Target, the bacterial thiamine biosynthesis protein ThiS: MVVKVKTNFFGQPELEIENPTLRKILLELSNRTEFSIINPVSNRIHGEFKVYLNGVEQEDTSHGIDTVLKEGDKVEVTLIVLSGG

Starting antibody Fv, numbered sequentially along each chain: VH: QVQLVQSGAEVKKPGASVKVSCKASGYNFAFYGIHWVRQAPGQGLEWMGYILPYKGSTEYNQKFKDRVTMTRDTSTSTVYMELSSLRSEDTAVYYCARSPLHSHLLQYWGQGTLVTVSS VL: DVVMTQSPLSLPVTLGQPASISCRSSQSVVNGVGVNLLHWFQQRPGQSPRRLIYKASKRSSGVPDRFSGSGSGTDFTLKISRVEAEDVGVYYCSQSLHLPLTFGGGTKVEIK

Structure prediction before any mutation:
């Protein structure tokens, strides 16, 4: 499945991922950007980033990180330093 | 071009503290963490920890946790590493190295700072 | 802590000949999407370390193509296809999946 990710630091990359979960998306985005957006062992989102799924912010303790995304789900990753914040 | 310029060599007595600086230039300081790695004479590389620029968050190697403090000054794009309660085995070259946030890729290294702890 | 074991510790080489350095980790250094977080550094005499290879096989900018990395999981190799005089120094592997970051003990490459 092709997943388009909205970012404020790396454009809107399109990622081809089988059975995409938020975890897989964030790890693949981390590989592509060379930033680490999540801890690859704990799967916790690092504090410099905010992650949104369908407009809902995903927190460090989210159990939904391994839920397979549906076509049409919208993922956004924001680097807080760039968002004026 | 990316540069990491460290403060000069230091000679210290056992029990003292040392504070080494690493001034960054040529890139956006906010996008990169700074790691510290030391190398005793004739020895290998030992990771000490890192500091992130946004909130000054740190991660220390447990070996140094009680003796190391890392700070940053965003206005001068400078990172500091302070090592306290020095002993002769702390004699080493101390390097700073830059990595993209949390990825730990250690892309660029400073020139190193020799710290000598003489008994 | 992840222990990184390099072999050989000393590698005398004739100019123009290949060199091969092995690195083994005590735990897997592969992340959840199959990326090997294993890196190689070169330290020439009297100089700071320089990153040669990252993520097992990617060359850093400005690194000659005679340097290549391979391997996965726990077993990794750095190869120099034709050793040049400027390649003298100590080579370290490192892993960045687990904290603390750890380095191999180094392999000293010398011209014999």
């Amino acid at each position: 499945m092709v997943v388009k990710v909205k970012t404020n630091f790396f454009g809107q990359p399109e990622l081809e991922i089988e059975n995409p979960t938020l975890r897989k998306i964030l790890l693949e985005l981390s590989n592509r950007t060379e930033f680490s957006i999540i801890n690859p062992v704990s799967n916790r989102i690092h504090g410099e980033f905010k992650v949104y799924l369908n407009g809902v912010e995903q927190e460090d303790t989210s159990h939904g990180i391994d839920t397979v995304l549906k076509e049409g789900d919208k993922v956004e990753v924001t680097l807080i330093v760039l968002s004026g914040g | 071009q990316v540069q990491l310029v460290q403060s000069g060599a230091e000679v210290k007595k056992p029990g003292a503290s040392v504070k080494v600086s690493c001034k960054a230039s040529g890139y956006n300081f906010a996008f990169y963490g700074i790691h510290w790695v030391r190398q005793a004479p004739g020895q290998g590389l030992e990771w000490m920890g890192y500091i992130l620029p946004y909130k000054g968050s740190t991660e220390y190697n447990q070996k140094f946790k009680d003796r190391v403090t890392m700070t940053r000054d965003t206005s001068t794009s400078t990172v500091y590493m302070e090592l306290s309660s020095l002993r002769s085995e702390d004699t080493a070259v101390y390097y700073c190295a830059r990595s993209p946030l949390h990825s730990h890729l250690l892309q660029y290294w400073g020139q190193g700072t020799l710290v000598t702890v003489s008994s | 802590d992840v222990v990184m074991t390099q072999s050989p510790l000393s590698l005398p080489v004739t100019l123009g000949q290949p060199a091969s350095i092995s690195c083994r980790s005590s735990q897997s250094v592969v992340n959840g999407v199959g990326v090997n977080l294993l890196h190689w550094f070169q330290q020439r005499p009297g100089q700071s370390p320089r990153r040669l290879i990252y993520k097992a096989s990617k060359r850093s900018s400005g690194v000659p193509d005679r340097f290549s990395g391979s391997g996965s999981g726990t077993d990794f190799t750095l190869k120099i296809s034709r050793v040049e005089a400027e390649d003298v120094g100590v080579y370290y592997c490192s892993q960045s999946l687990h904290l603390p970051l750890t380095f191999g003990g180094g392999t000293k490459v010398e011209i014999k």

The site on ThiS comprised a helix bearing L27 and N31, loop residues including E34, F35, P40, H46, E48 and V81, and the strand residue L79. Heavy-chain CDR-H3 lay across target E34 to S36 and reached H46 and E48, while CDR-H1 and CDR-H2 met the stretch around V81. The light chain contacted target L27, N31, E34, P40 and V41. All structures and binding effects described here were computed, and none was measured.

Each mutant was compared with the parent sequence, the best design up to that point.

## Mutant 1

Heavy-chain F31L and L101R with light-chain K55L were evaluated together, and the prediction was strongly unfavorable. In the parent, heavy-chain F31 lay against target F35, L79 and L82, and L101 against F35 and E48. Light-chain K55 hydrogen-bonded to target N31, which a leucine side chain cannot do. The mutant could not be placed reliably, and no single mutation could be blamed.

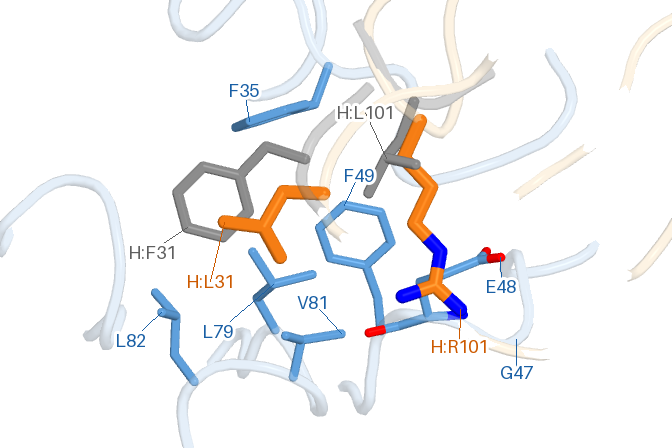
Heavy-chain F31L and L101R laid onto the parent pose near target F35, E48 and L79, with old side chains gray, new ones orange and target residues blue. Each close-up shows one of several predicted models, with close polar atoms joined by dashes; the text counts only contacts that most of the models share.

## Mutant 2

Incorporating heavy-chain Y54I, P100W and S103L was predicted to reduce affinity sharply. Y54 had contacted target I80 and V81, P100 had rested on E34 and F35, and S103 had hydrogen-bonded to the E34 backbone. No dependable complex emerged. Added bulk in CDR-H3 and loss of the serine hydroxyl were both plausible causes.

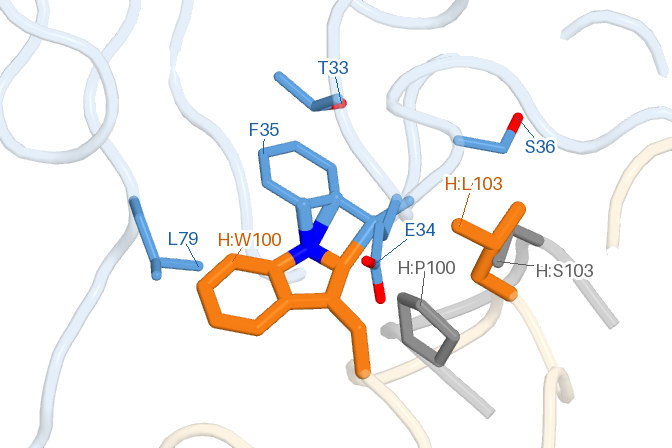
Heavy-chain P100W and S103L beside target E34, F35 and S36.

## Mutant 3

Heavy-chain S103N alone was expected to lower affinity greatly, and its binding mode was uncertain. Asparagine can donate a hydrogen bond, but its larger amide may not have fitted where serine met the target E34 backbone. Polarity alone appeared insufficient here.

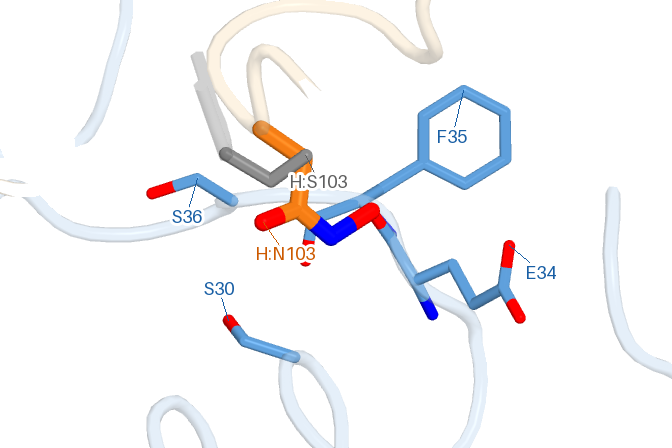
Heavy-chain S103N near target E34, F35 and S36.

## Mutant 4

Heavy-chain A30D was evaluated, and the predicted effect on binding was favorable. Alanine had rested against target V81, whereas aspartate only grazed it, and the pose shifted. Heavy-chain F31 exchanged target L82 for N8 and F9, and Y32 gained F35. Heavy-chain L101 lost its backbone hydrogen bond to target S36, and H102 also left that residue. The benefit probably came from this repositioning, since aspartate itself contributed little contact. This mutant became the parent sequence.

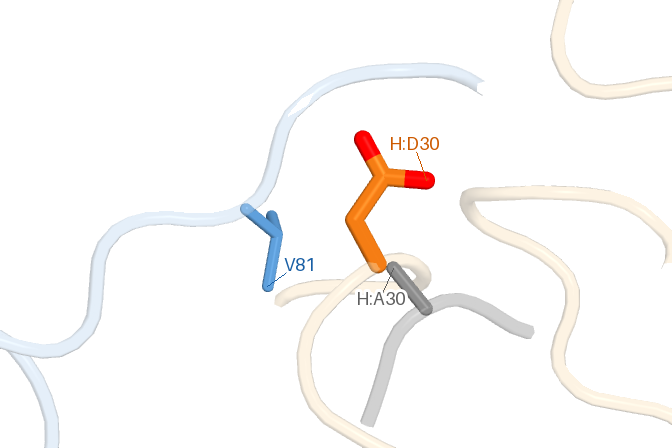
Heavy-chain A30D next to target V81.

## Mutant 5

Incorporating heavy-chain D30W and Y32L with light-chain V33A was predicted to weaken binding greatly. The mutations put a large ring beside target V81, removed the aromatic partner that Y32 offered F35, and shortened a light-chain side chain touching L27 and P40. No reliable pose was available to separate these effects.

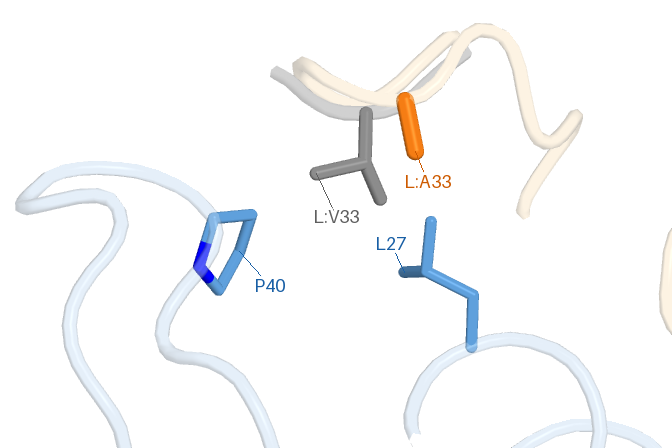
Light-chain V33A laid onto the parent pose near target L27 and P40.

## Mutant 6

Heavy-chain H102R was expected to lower affinity. Histidine had lain against target H46 and hydrogen-bonded to E48. Arginine kept the H46 contact and formed a salt bridge with E48, so the contacts did not explain the decline. The cost of desolvating and ordering a long, charged side chain may have outweighed the ion pair.

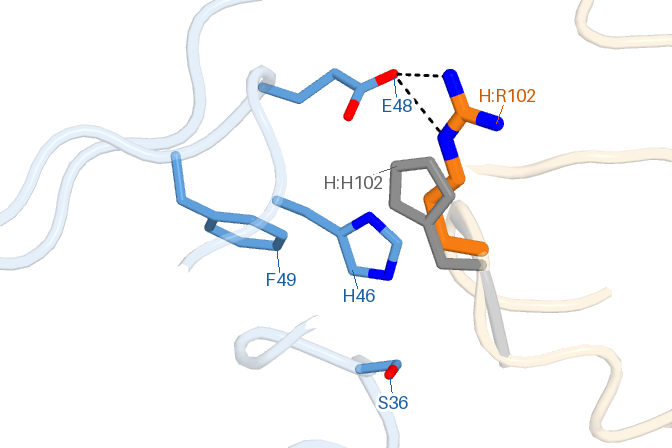
Heavy-chain H102R with target H46 and E48.

## Mutant 7

Heavy-chain D30S and L105G were evaluated with light-chain G32A, and the computed verdict was strongly unfavorable. Heavy-chain D30 and light-chain G32 had only brushed target V81 and P40, respectively, while heavy-chain L105 lay against E34. Removing that leucine may have mattered, as may the altered loop flexibility, but the complex was too uncertain to tell.

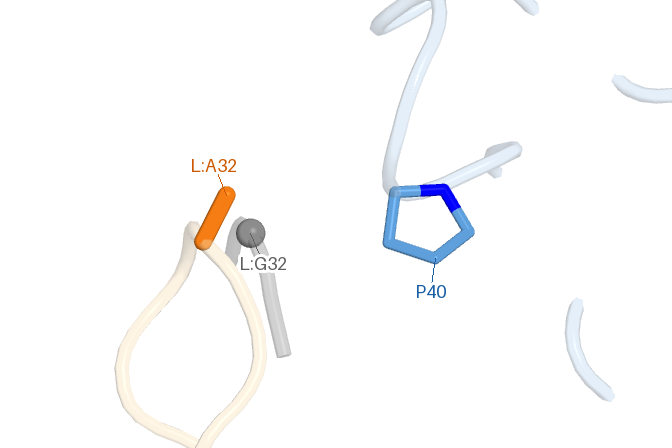
Light-chain G32A laid onto the parent pose beside target P40.

## Mutant 8

Incorporating heavy-chain F31D and H102W with light-chain N31L was predicted to reduce affinity severely, and no credible pose was found. F31D introduced a charge where a ring had met target N8, F9, L79 and V81, a mostly nonpolar patch. H102W enlarged the partner of target H46 and E48, and N31L removed an amide beside P40. Any of these could have contributed.

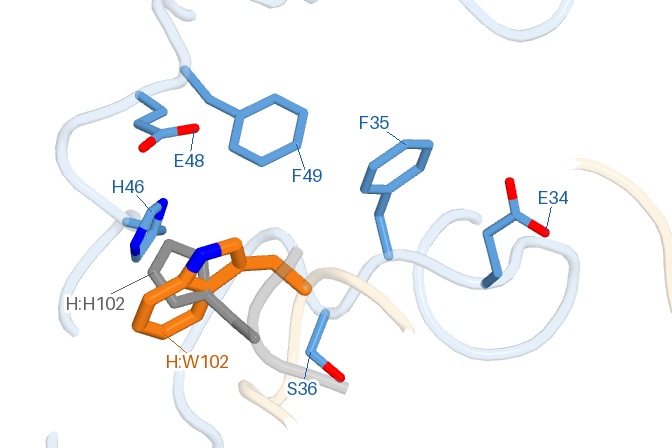
Heavy-chain H102W near target H46, E48 and F49.

## Mutant 9

Heavy-chain Y54W, S103I and L105F together were expected to lower affinity substantially. In the parent, Y54 hydrogen-bonded to target E48, contacted V81 and L82, and paired its backbone with G84. S103 met target E34 and F35, and L105 met E34. All three replacements were bulkier and two removed hydroxyls, which may explain why the mutant could not be positioned with confidence.

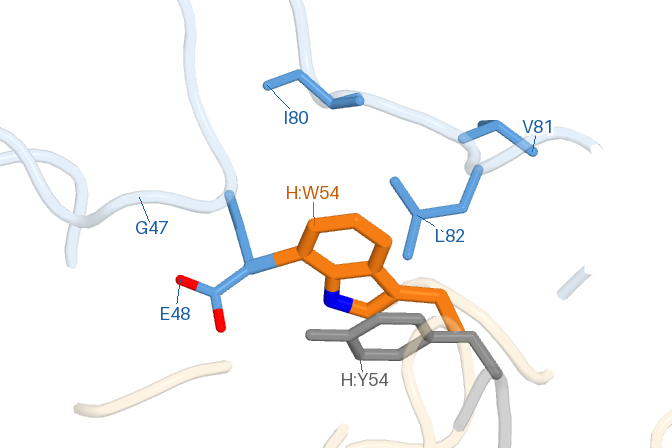
Heavy-chain Y54W near target E48, V81 and L82.

## Mutant 10

Heavy-chain S103G was evaluated, and the prediction was unfavorable. Glycine gave up the hydrogen bond to the target E34 backbone and the F35 contact, merely skimming E34 and S36. Heavy-chain Q107 also lost its hydrogen bond and contact with target E34, and light-chain K58 left N31. Together with the larger predicted loss for S103N, this suggested that the position needed both small size and a hydroxyl.

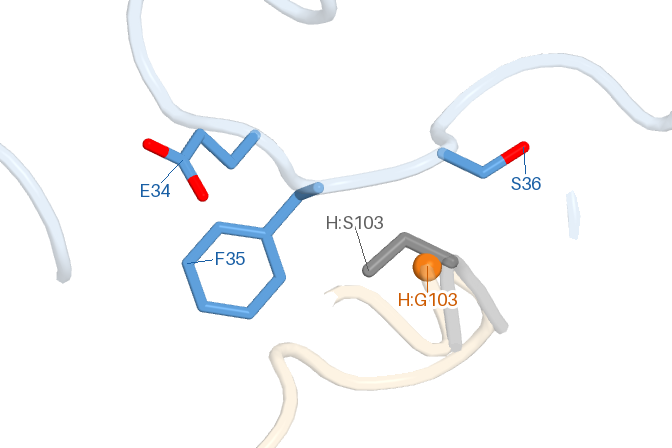
Heavy-chain S103G beside target E34, F35 and S36.

## Mutant 11

Incorporating heavy-chain D30G was predicted to leave affinity about the same, and the parent was kept. Like aspartate, glycine hardly reached target V81. Heavy-chain Q107 and light-chain V33 and K58 lost contacts with target E34, P40 and N31, respectively, at no evident cost. The earlier gain from A30D therefore seemed not to require a negative charge.

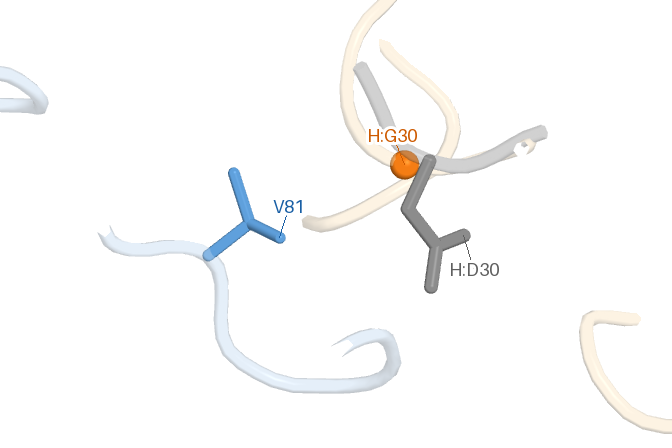
Heavy-chain D30G next to target V81.

## Mutant 12

Light-chain Y54F was expected to leave affinity essentially intact and was not carried forward. Both rings at this framework position lay against target E34. The tyrosine had hydrogen-bonded to E34 in the starting design but no longer did so in the parent, which probably made its hydroxyl dispensable.

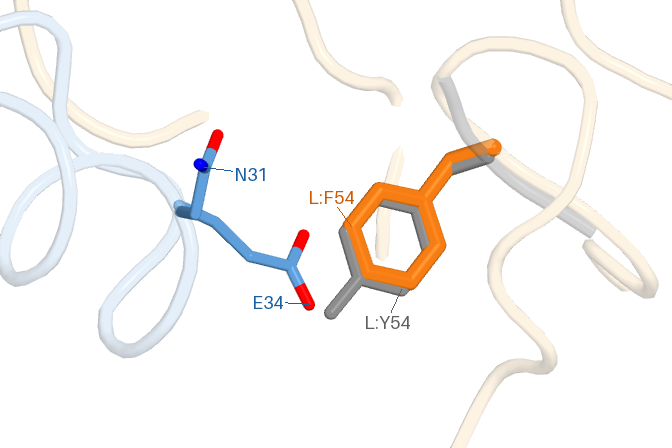
Light-chain Y54F near target N31 and E34.

## Mutant 13

Light-chain N31W was evaluated, and the predicted effect was strongly unfavorable. Asparagine had contacted target P40, and tryptophan extended this to S36, N39 and V41. However, heavy-chain Y54 lost its backbone hydrogen bond to target G84, L101 left F35, and Q107 no longer lay against E34. The large ring apparently gained local contact by disturbing the heavy chain's fit.

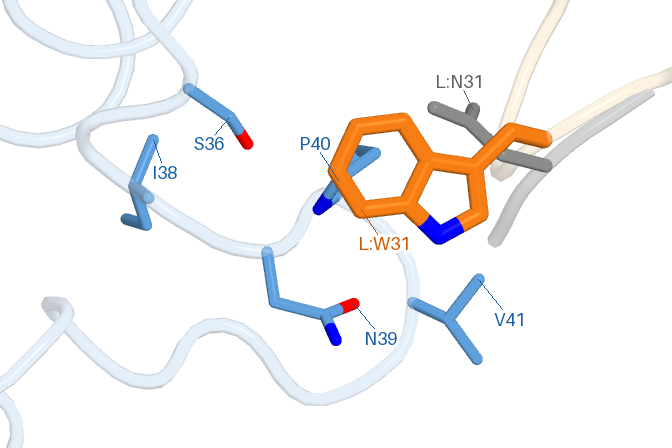
Light-chain N31W among target S36, N39, P40 and V41.

## Mutant 14

Incorporating heavy-chain L105Y was predicted to reduce affinity sharply. Tyrosine still contacted target E34, but heavy-chain S103 lost F35, and light-chain V33 and K58 lost L27 and N31, respectively. The ring may have been too bulky for this position, easing neighboring loops away from the target.

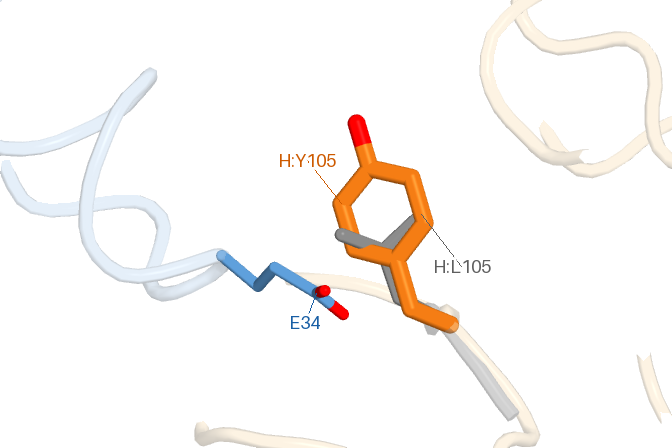
Heavy-chain L105Y against target E34.

## Mutant 15

Heavy-chain F31Y with light-chain V33N and V35N was expected to raise affinity. Heavy-chain Y31 kept target F9, L79 and V81 and exchanged N8 for F35. Light-chain N33 retained target L27 and P40 and added a hydrogen bond to the I38 backbone. Light-chain N35 lightly touched target N31, where valine had made no stable contact. The aromatic contact and new hydrogen bond were both plausible contributors, although no mutation was tested alone. All three entered the parent sequence.

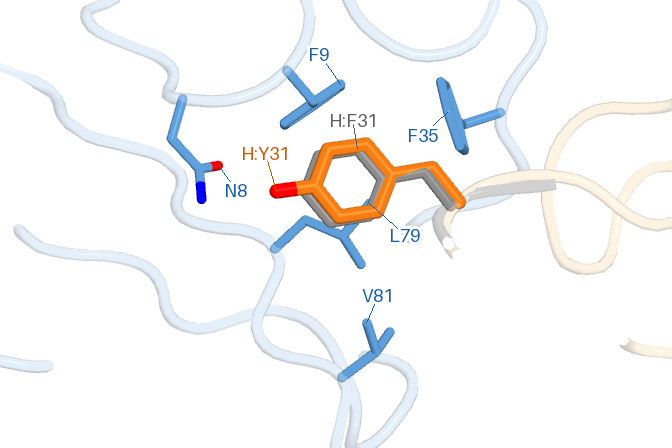
Heavy-chain F31Y among target F9, F35, L79 and V81.

## Mutant 16

Heavy-chain S57N was evaluated with light-chain N31D and L97S, and the prediction was neutral. Heavy-chain position 57 and light-chain position 97 had no persistent target contact before or after. Light-chain D31 contacted target P40 as asparagine had, consistent with their similar size. The parent sequence was retained.

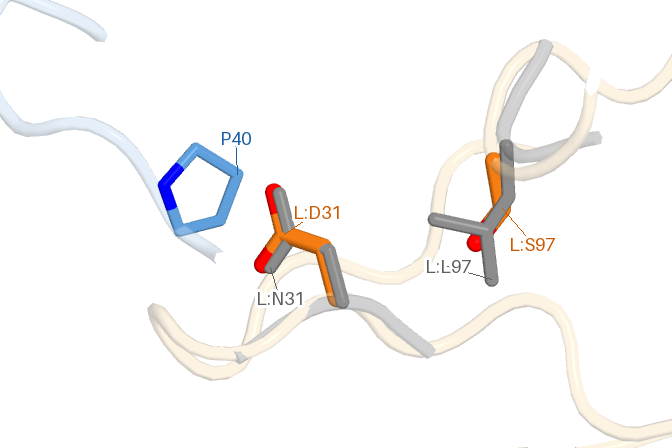
Light-chain N31D and L97S, with target P40.

## Final design and target preferences

The best design was mutant 15, carrying heavy-chain A30D and F31Y and light-chain V33N and V35N: VH: QVQLVQSGAEVKKPGASVKVSCKASGYNFDYYGIHWVRQAPGQGLEWMGYILPYKGSTEYNQKFKDRVTMTRDTSTSTVYMELSSLRSEDTAVYYCARSPLHSHLLQYWGQGTLVTVSS VL: DVVMTQSPLSLPVTLGQPASISCRSSQSVVNGNGNNLLHWFQQRPGQSPRRLIYKASKRSSGVPDRFSGSGSGTDFTLKISRVEAEDVGVYYCSQSLHLPLTFGGGTKVEIK

It was predicted to bind far better than the starting antibody, with moderate confidence in the modelled interface.

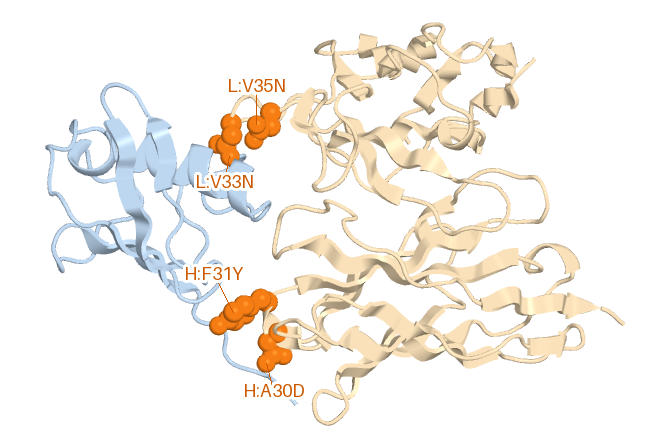
The final complex, with the target pale blue, the binder pale orange and side chains that differ from the start as orange spheres.

The predictions favored an interface centered on target E34 and F35. Heavy-chain P100, S103, L105 and Q107 and light-chain Y54 surrounded E34, and light-chain R51 formed a salt bridge with it. Serine was preferred at heavy-chain 103, leucine over tyrosine at 105, and histidine over arginine at 102, facing target H46 and E48. Either tyrosine or phenylalanine served at light-chain 54.

The nonpolar target residues F9, F35, L79 and V81 appeared to suit an aromatic ring at heavy-chain 31, with aspartate or glycine beside it at 30. Heavy-chain Y32 and L101 also covered F35, and heavy-chain Y54 hydrogen-bonded to E48 and G84, although none was varied alone. Near target P40, the favored design had compact polar residues at light-chain 31 and 33, the latter bonding to the I38 backbone.

The predictions argued against enlarging heavy-chain 103 or 105 or light-chain 31, and against removing the serine side chain at heavy-chain 103. They favored preserving the fit of both chains over adding a salt bridge or a broader contact at one position.